# Nanobody substitutions at the AlpA interface

A lone tryptophan, the only aromatic residue in the site, sits among aliphatic and charged side chains on AlpA, a phage transcriptional regulator from Rhizobiaceae. This review follows mutants of a nanobody designed against that surface. All structures and binding effects here are computed, and none is measured.

Target sequence: MEISNDNLPERLLKLREVRAVTSLGTSTIYRRMAAGTFPRPLVLSDACVRWKASSIALWIESLPIANDNARAMAAA

Starting nanobody: QVQLQESGGGLVQPGGSLRLSCAASGFTFSSQYMNWVRQAPEKGLEWVSAISDDGSRVMYKDSVKGRFTVSRDNAKNTLYLQMNSLKPEDAAQYYCAKFDTPNERPEVYRGQGTQVTVSS

This is the structural model for those sequences.
């Protein structure tokens, strides 16, 4: 991952934003974190955890595509 | 069932602009984060941008930030991507996408995509 010279800060996501972007529930997020299949957050304080947007993007890029064969042919 | 249909792709010169559209149906569009993803030949899926359900929060991959603008019109169930200052590395099939977790297995739902070609 190359460092950008645009000086834009890393976006940090609250749990509710992570839930909204990923469509995962809270218990699933924490279960997957424990299993090593979801990114771990930064712990900023006892009650403040945030996920790096770049980590969520990498996780998204690893997901399987639903209906990839039939849907792809039909939509062409 | 989720239906997504992308349009607006084409051939442009470097530095050119395109506006992509995505018509959505089969789900409550206004309650979902929506995403743009892209895929170049022989490469994996690359996340490009996301926008919140009401459009108030946007996120971009660093390499497109400042050049691309995501937006949505919830009254028309339509997602947009304005792409300016296009570079050869932006050439790809572009998809609008949502995620879902049937049986706790996260999956990407996308349309057929629209091709963006940048000729030098």
């Amino acid at each position: 991952m190359e460092i950008s010279n645009d000086n834009l800060p890393e976006r940090l996501l609250k749990l509710r934003e992570v839930r909204a972007v990923t469509s995962l529930g809270t218990s699933t997020i924490y279960r997957r974190m424990a299993a090593g299949t979801f990114p771990r957050p930064l712990v900023l304080s006892d009650a403040c955890v945030r996920w790096k947007a770049s980590s969520i993007a990498l996780w998204i890029e690893s997901l399987p595509i639903a209906n990839d064969n039939a849907r792809a042919m039909a939509a062409a | 069932q989720v239906q997504l249909q992308e349009s607006g792709g084409g051939l442009v010169q470097p530095g050119g602009s395109l506006r992509l559209s995505c018509a959505a149906s089969g789900f409550t569009f206004s309650s979902q984060y929506m995403n743009w993803v892209r895929q170049a030949p022989e490469k994996g899926l690359e996340w490009v941008s996301a926008i919140s359900d009401d459009g108030s929060r946007v996120m971009y991959k660093d390499s497109v930030k400042g050049r691309f603008t995501v937006s949505r019109d919830n009254a028309k169930n339509t997602l947009y991507l304005q792409m300016n200052s296009l570079k050869p590395e932006d050439a790809a099939q572009y998809y609008c996408a949502k995620f879902d977790t049937p049986n706790e297995r996260p999956e990407v739902y996308r349309g057929q995509g629209t091709q963006v070609t940048v000729s030098s």

Numbering runs sequentially along each chain, without an antibody scheme. Every substitution is in the nanobody, and each mutant is compared with the parent sequence, meaning the best design up to that point.

## CDR3 at the tryptophan patch

The double substitution P106E and E107D is predicted to be deleterious. In the parent sequence, Pro106 nestles among target Leu24, Arg32, Trp59 and Leu63, while Glu107 rests on target Ala66. The mutant cannot be placed reliably, so its contacts are unknown, but a carboxylate at 106 probably suits this largely nonpolar patch poorly.

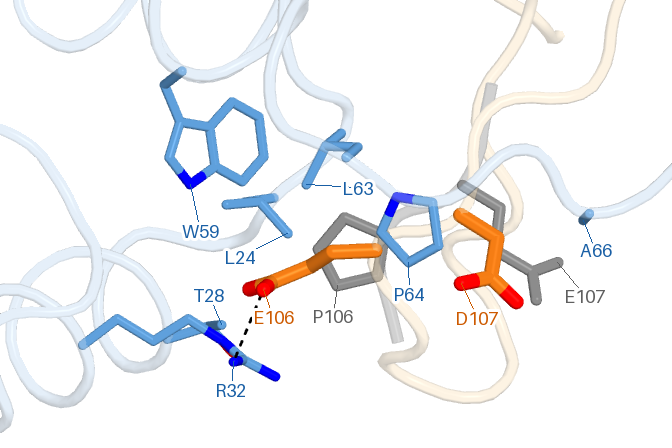
P106E and E107D near target Leu24, Arg32, Trp59, Leu63 and Ala66, with old side chains gray, new ones orange and target residues blue. Throughout, dashed lines are the polar contacts of just the one model drawn; the discussion ignores those that don't recur across predictions.

R57L with P106R is computed to be unfavorable. It removes the arginine that forms a salt bridge with target Glu17 and replaces the compact proline with a long cation. No dependable binding geometry emerges, and either change could be responsible.

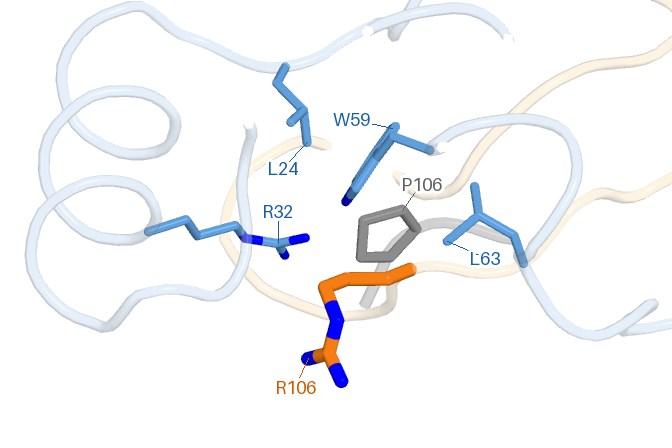
P106R beside target Leu24, Arg32, Trp59 and Leu63.

## CDR1 and CDR3 around target Ala20 to Ser23

Y33A with F99L gives a predicted gain and becomes the parent sequence. Ala33 gives up the tyrosine's contact with target Ala20, keeps Val21 and makes a backbone hydrogen bond to Ser23. Leu99 retains the phenylalanine's contacts with target Thr22 and Ile60 and adds Trp59 and Leu63, although it and binder Thr101 lose their bonds to Ser23. Leucine may fit this hydrophobic surface better, but its effect is not isolated.

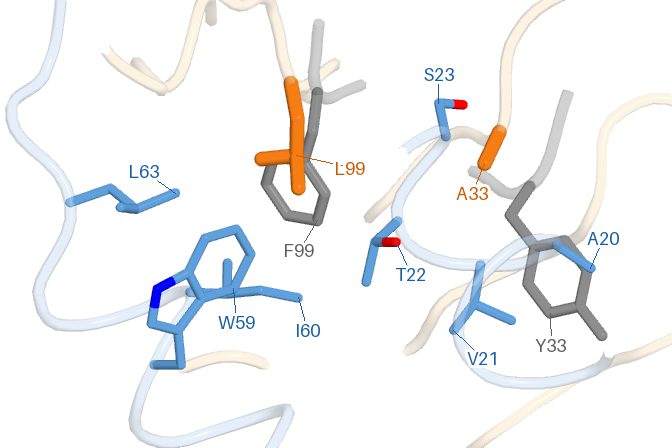
F99L and Y33A with target Ala20 to Ser23, Trp59, Ile60 and Leu63.

A33Y with E107V is computed to be favorable, and both are carried forward. The restored tyrosine covers target Glu17, Ala20 and Val21 and hydrogen-bonds to Glu17, while Val107 meets target Ala66 as glutamate does. The nanobody shifts, and its Leu99 and Thr101 regain their bonds to target Ser23, so the benefit may be spread across the interface.

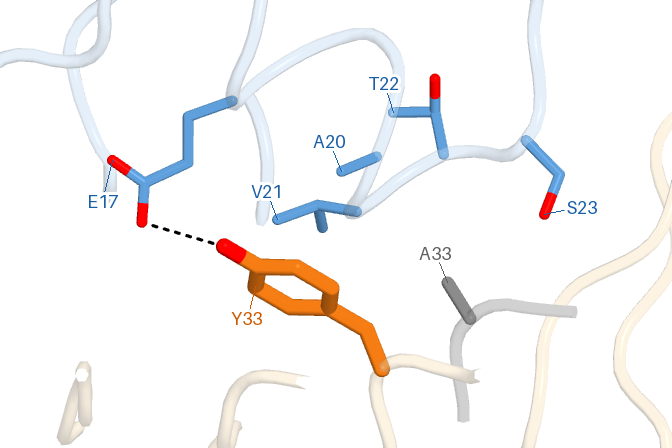
A33Y beside target Glu17 and Ala20 to Ser23.

## CDR2 and the neighboring loops

R57H with D100L brings a predicted loss. His57 makes no lasting contact, whereas Arg57 pairs with target Glu17. Binder Tyr33 also lets go of Glu17, and binder Val58 loses its backbone bond to target Arg11. Since Asp100 only grazes target Ser23 and Leu100 has no steady partner, the missing salt bridge is the likelier cause.

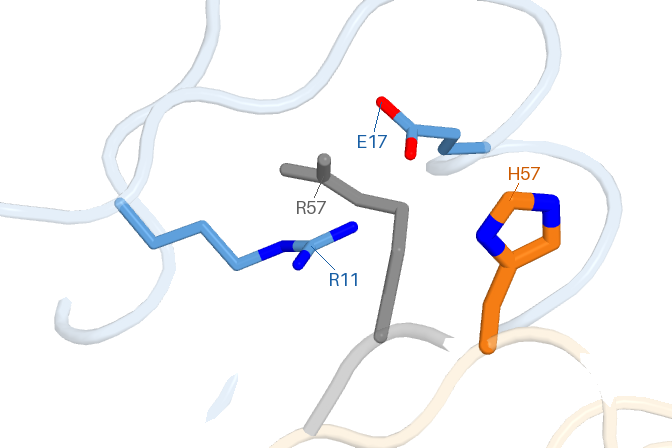
R57H with target Arg11 and Glu17.

Y33H with L99Y is predicted to be strongly deleterious. The mutant's placement is too uncertain to read contacts from. Tyrosine may be too large or polar for the space Leu99 fills among target Thr22, Ile60 and Leu63, though replacing Tyr33 could also contribute.

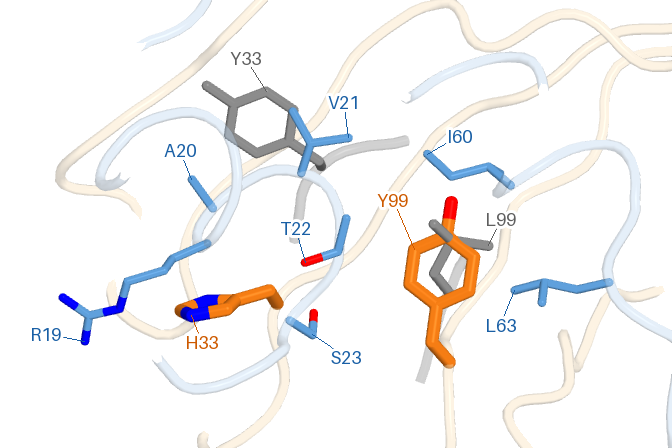
L99Y and Y33H near target Ala20 to Ser23, Ile60 and Leu63.

## CDR3 along target Leu63 to Asn67

V107M with V108I is predicted to be beneficial, and this mutant becomes the parent sequence. Met107 reaches target Pro64 as well as Ala66. Ile108 keeps valine's contacts with target Leu63 and Ile65 and its main-chain hydrogen bonds to Pro64 and Ala66, and also reaches Ile60. Slightly longer nonpolar side chains appear to fill this surface better, even as binder Tyr33 draws away from target Glu17.

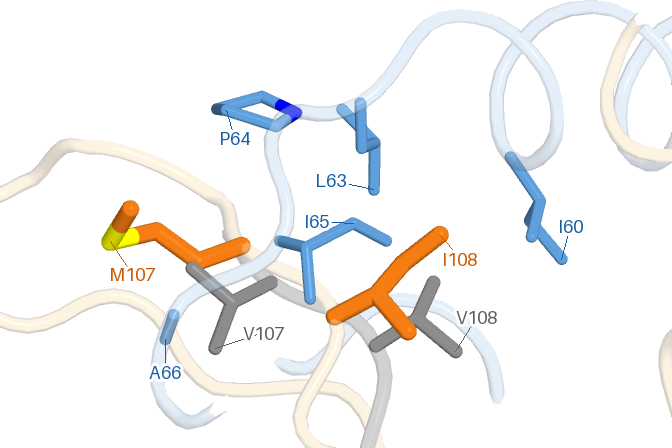
V108I and V107M against target Ile60 and Leu63 to Ala66.

E104W with I108W produces a large predicted loss. No trustworthy complex is obtained. Tryptophan cannot reproduce the salt bridge from Glu104 to target Arg31, and an indole at 108 may be too bulky to sit where the two backbones pair.

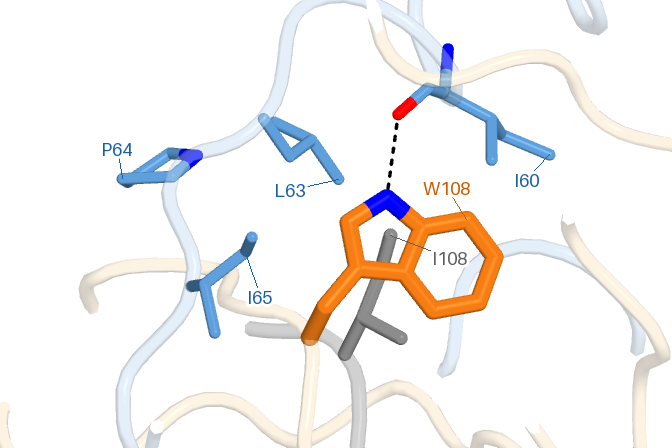
I108W beside target Ile60, Leu63, Pro64 and Ile65.

## Nonpolar contacts across the three loops

M59I with P106I is computed to be strongly unfavorable. Binder Met59 lies against target Arg11 and Leu13, which the shorter isoleucine scarcely reaches. Ile106 keeps proline's partners, yet binder Glu104 loses its salt bridge and Val58 its backbone bond. Proline may help shape CDR3 in addition to covering the patch, although the change at 59 could account for the result too.

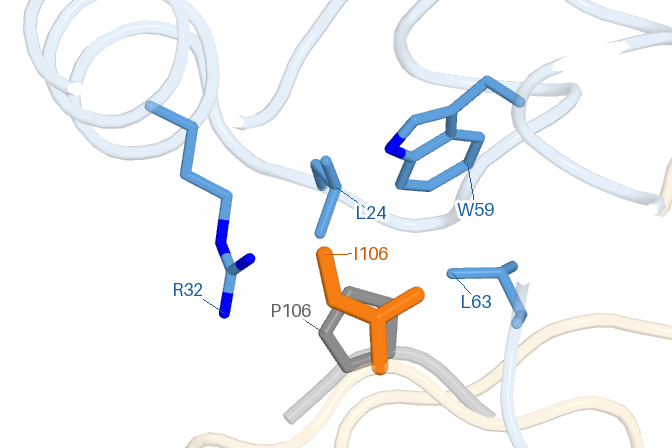
P106I among target Leu24, Arg32, Trp59 and Leu63.

For Y33K with Y109K, the predicted loss is large. The parent's tyrosines cover target Ala20 and Val21 at one site and Ala66 and Asn67 at the other. Charged lysines plausibly suit these small, uncharged residues poorly, but the mutant has no reliable orientation in which to check this.

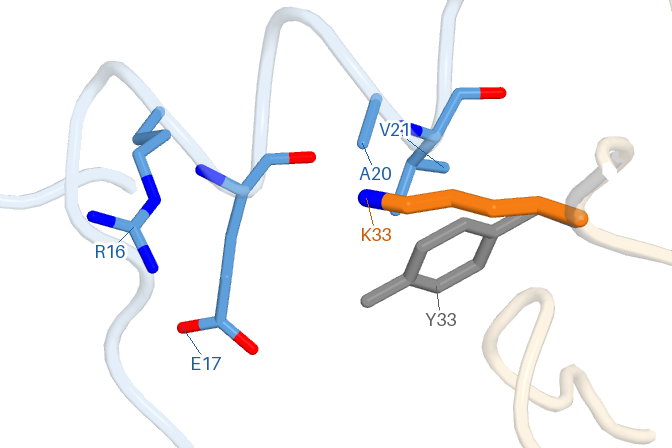
Y33K, laid onto the parent's pose, near target Arg16, Glu17, Ala20 and Val21.

M59Y with P106Q is predicted to be highly deleterious. Tyr59 still meets target Arg11 and Leu13. Gln106 keeps target Leu24, Trp59 and Leu63, loses Arg32 and adds a hydrogen bond to the Thr22 backbone. The nanobody shifts, but the contacts alone do not explain so large a penalty.

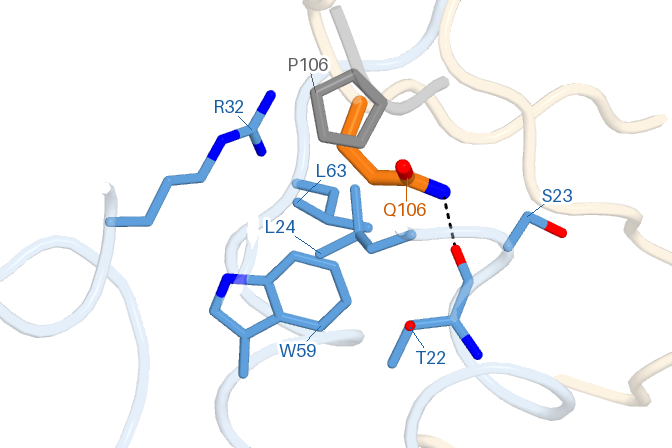
P106Q with target Thr22, Leu24, Arg32, Trp59 and Leu63.

Y33L with M59E is computed to be very unfavorable. Glu59 forms a salt bridge with target Arg11 but gives up methionine's packing against Arg11 and Leu13, and Leu33 only brushes target Ala20 and Val21. The backbone bonds from binder Val58 and Leu99 also disappear. The new charge pair apparently cannot repay these losses.

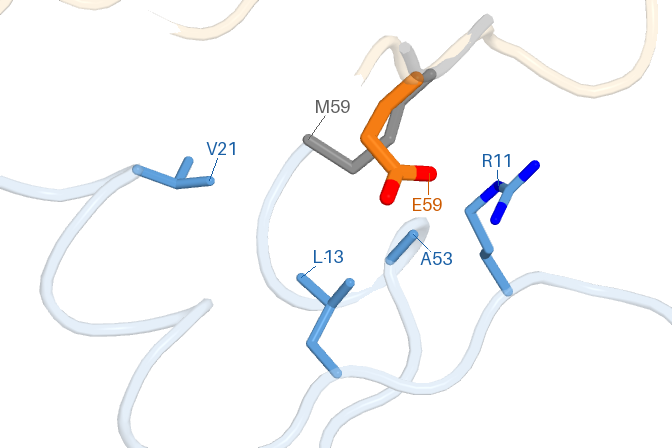
M59E near target Arg11, Leu13, Val21 and Ala53.

I108N with Y109N leads to a large predicted loss. Asn108 preserves the main-chain pairing and bonds to the backbone of target Ile60, but of isoleucine's packing partners only Ile65 remains. Asn109 hardly reaches target Ala66 and Asn67. This suggests that the segment needs side-chain coverage as well as hydrogen bonds.

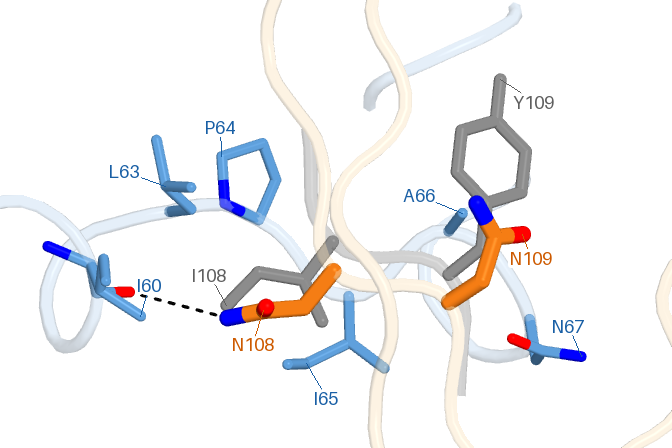
I108N and Y109N along target Ile60 and Leu63 to Asn67.

## Charged partners at target Glu17 and Arg31

R57L with I108V is predicted to be deleterious. Leu57 touches target Arg11 and Glu17, removing a close approach of like charges at the former but also the salt bridge to the latter. Val108 falls short of target Ile60. Both lost interactions plausibly matter.

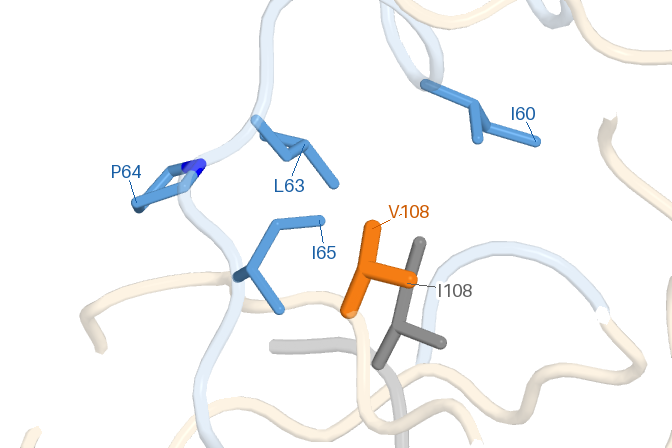
I108V beside target Ile60, Leu63, Pro64 and Ile65.

R57I with E104G is computed to be unfavorable. Ile57 leans on target Arg11, and Gly104 keeps the backbone bond to target Arg32. The salt bridges to target Glu17 and Arg31 are both gone, as is the bond from binder Val58, and together these probably explain the result.

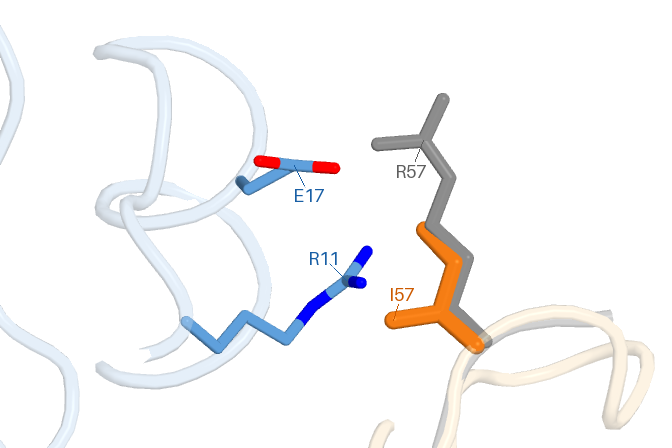
R57I with target Arg11 and Glu17.

## Around the backbone hydrogen bonds

T101Y with M107E gives a large predicted loss. Tyr101 keeps target Leu24 and reaches Thr28, but lacks threonine's hydrogen bond to the Ser23 backbone. Glu107 holds target Ala66 without Pro64, and binder Pro106 slips off Leu24. The added aromatic contact seems a poor exchange.

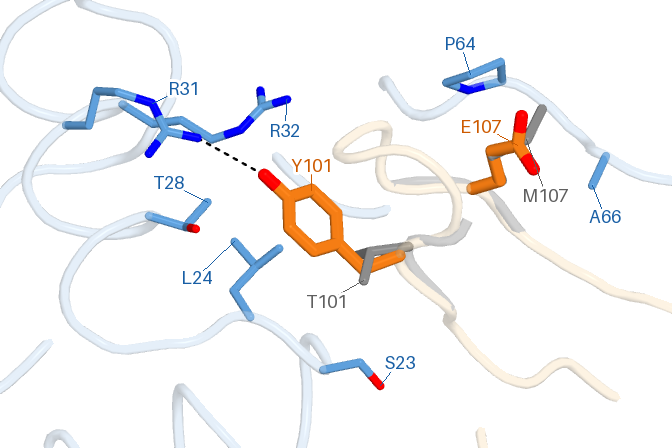
T101Y and M107E near target Ser23, Leu24, Thr28, Pro64 and Ala66.

Y33L with V58E is predicted to be deleterious. Here Leu33 maintains contact with target Ala20 and Val21. Glu58 only skims target Arg11, forming no salt bridge and losing valine's backbone bond, while binder Pro106 leaves target Leu24. An opposite charge nearby does not guarantee a useful pair.

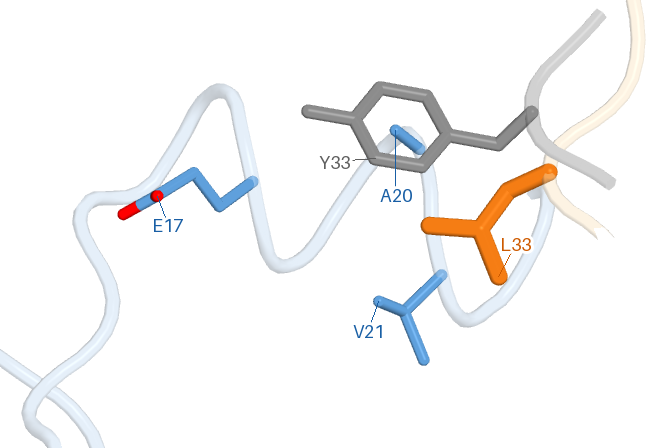
Y33L beside target Glu17, Ala20 and Val21.

D100S with I108Y is computed to be unfavorable. Ser100 makes no stable contact, at a position that offers little in the parent sequence. Tyr108 keeps the backbone pairing but trades packing against target Ile60 for Pro64. Binder Leu99 loses its bond to target Ser23 and binder Pro106 its contact with Leu24, suggesting that the larger ring displaces CDR3.

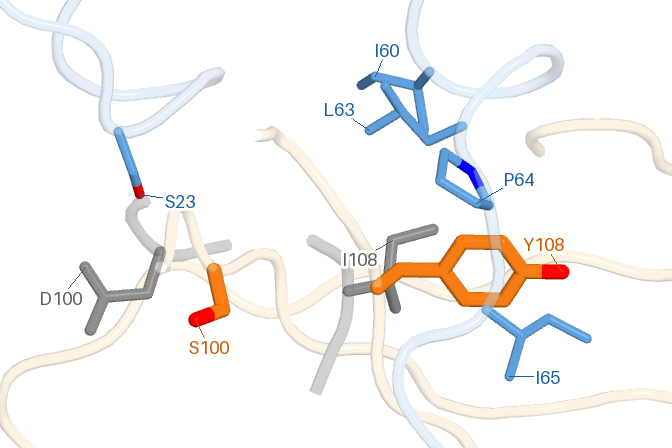
I108Y and D100S with target Ser23, Ile60 and Leu63 to Ile65.

## The whole interface

The best design overall is the V107M and V108I mutant, which differs from the start by F99L, E107M and V108I. Its predicted gain over the start is large, and confidence in its modelled interface is moderate.

Final nanobody: QVQLQESGGGLVQPGGSLRLSCAASGFTFSSQYMNWVRQAPEKGLEWVSAISDDGSRVMYKDSVKGRFTVSRDNAKNTLYLQMNSLKPEDAAQYYCAKLDTPNERPMIYRGQGTQVTVSS

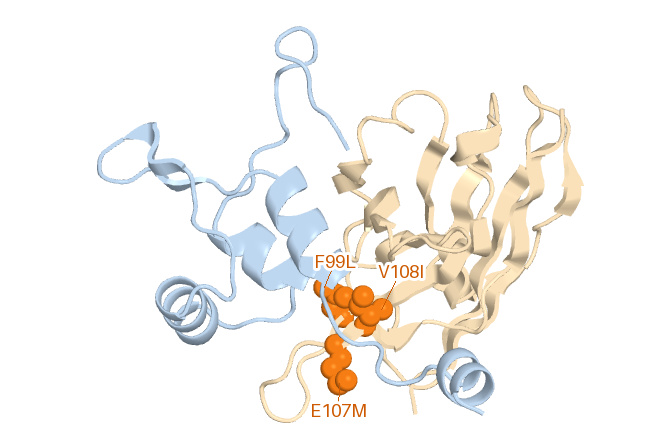
The final complex, with the target pale blue, the nanobody pale orange and side chains that differ from the start as orange spheres.

The predictions favor a closely fitting, nonpolar CDR3 surface: leucine at 99 against target Thr22, Ile60 and Leu63, proline at 106 on the Trp59 patch, and methionine, isoleucine and tyrosine at 107 to 109 along target Leu63 to Asn67. Binder Tyr33 covers target Ala20 and Val21, although alanine there also appears in a favorable mutant. Framework Trp47, never varied, lies against target Ala57, Ile60 and Glu61.

Around this core, they favor binder Arg57 and Glu104 for salt bridges to target Glu17 and Arg31, with Val58 and Thr101 keeping hydrogen bonds to target Arg11 and Ser23. They disfavor charged or amide side chains at the nonpolar contacts, large aromatics at 108, and replacement of binder Pro106 or Met59. Because every mutant carries two substitutions, each single-position preference remains an inference.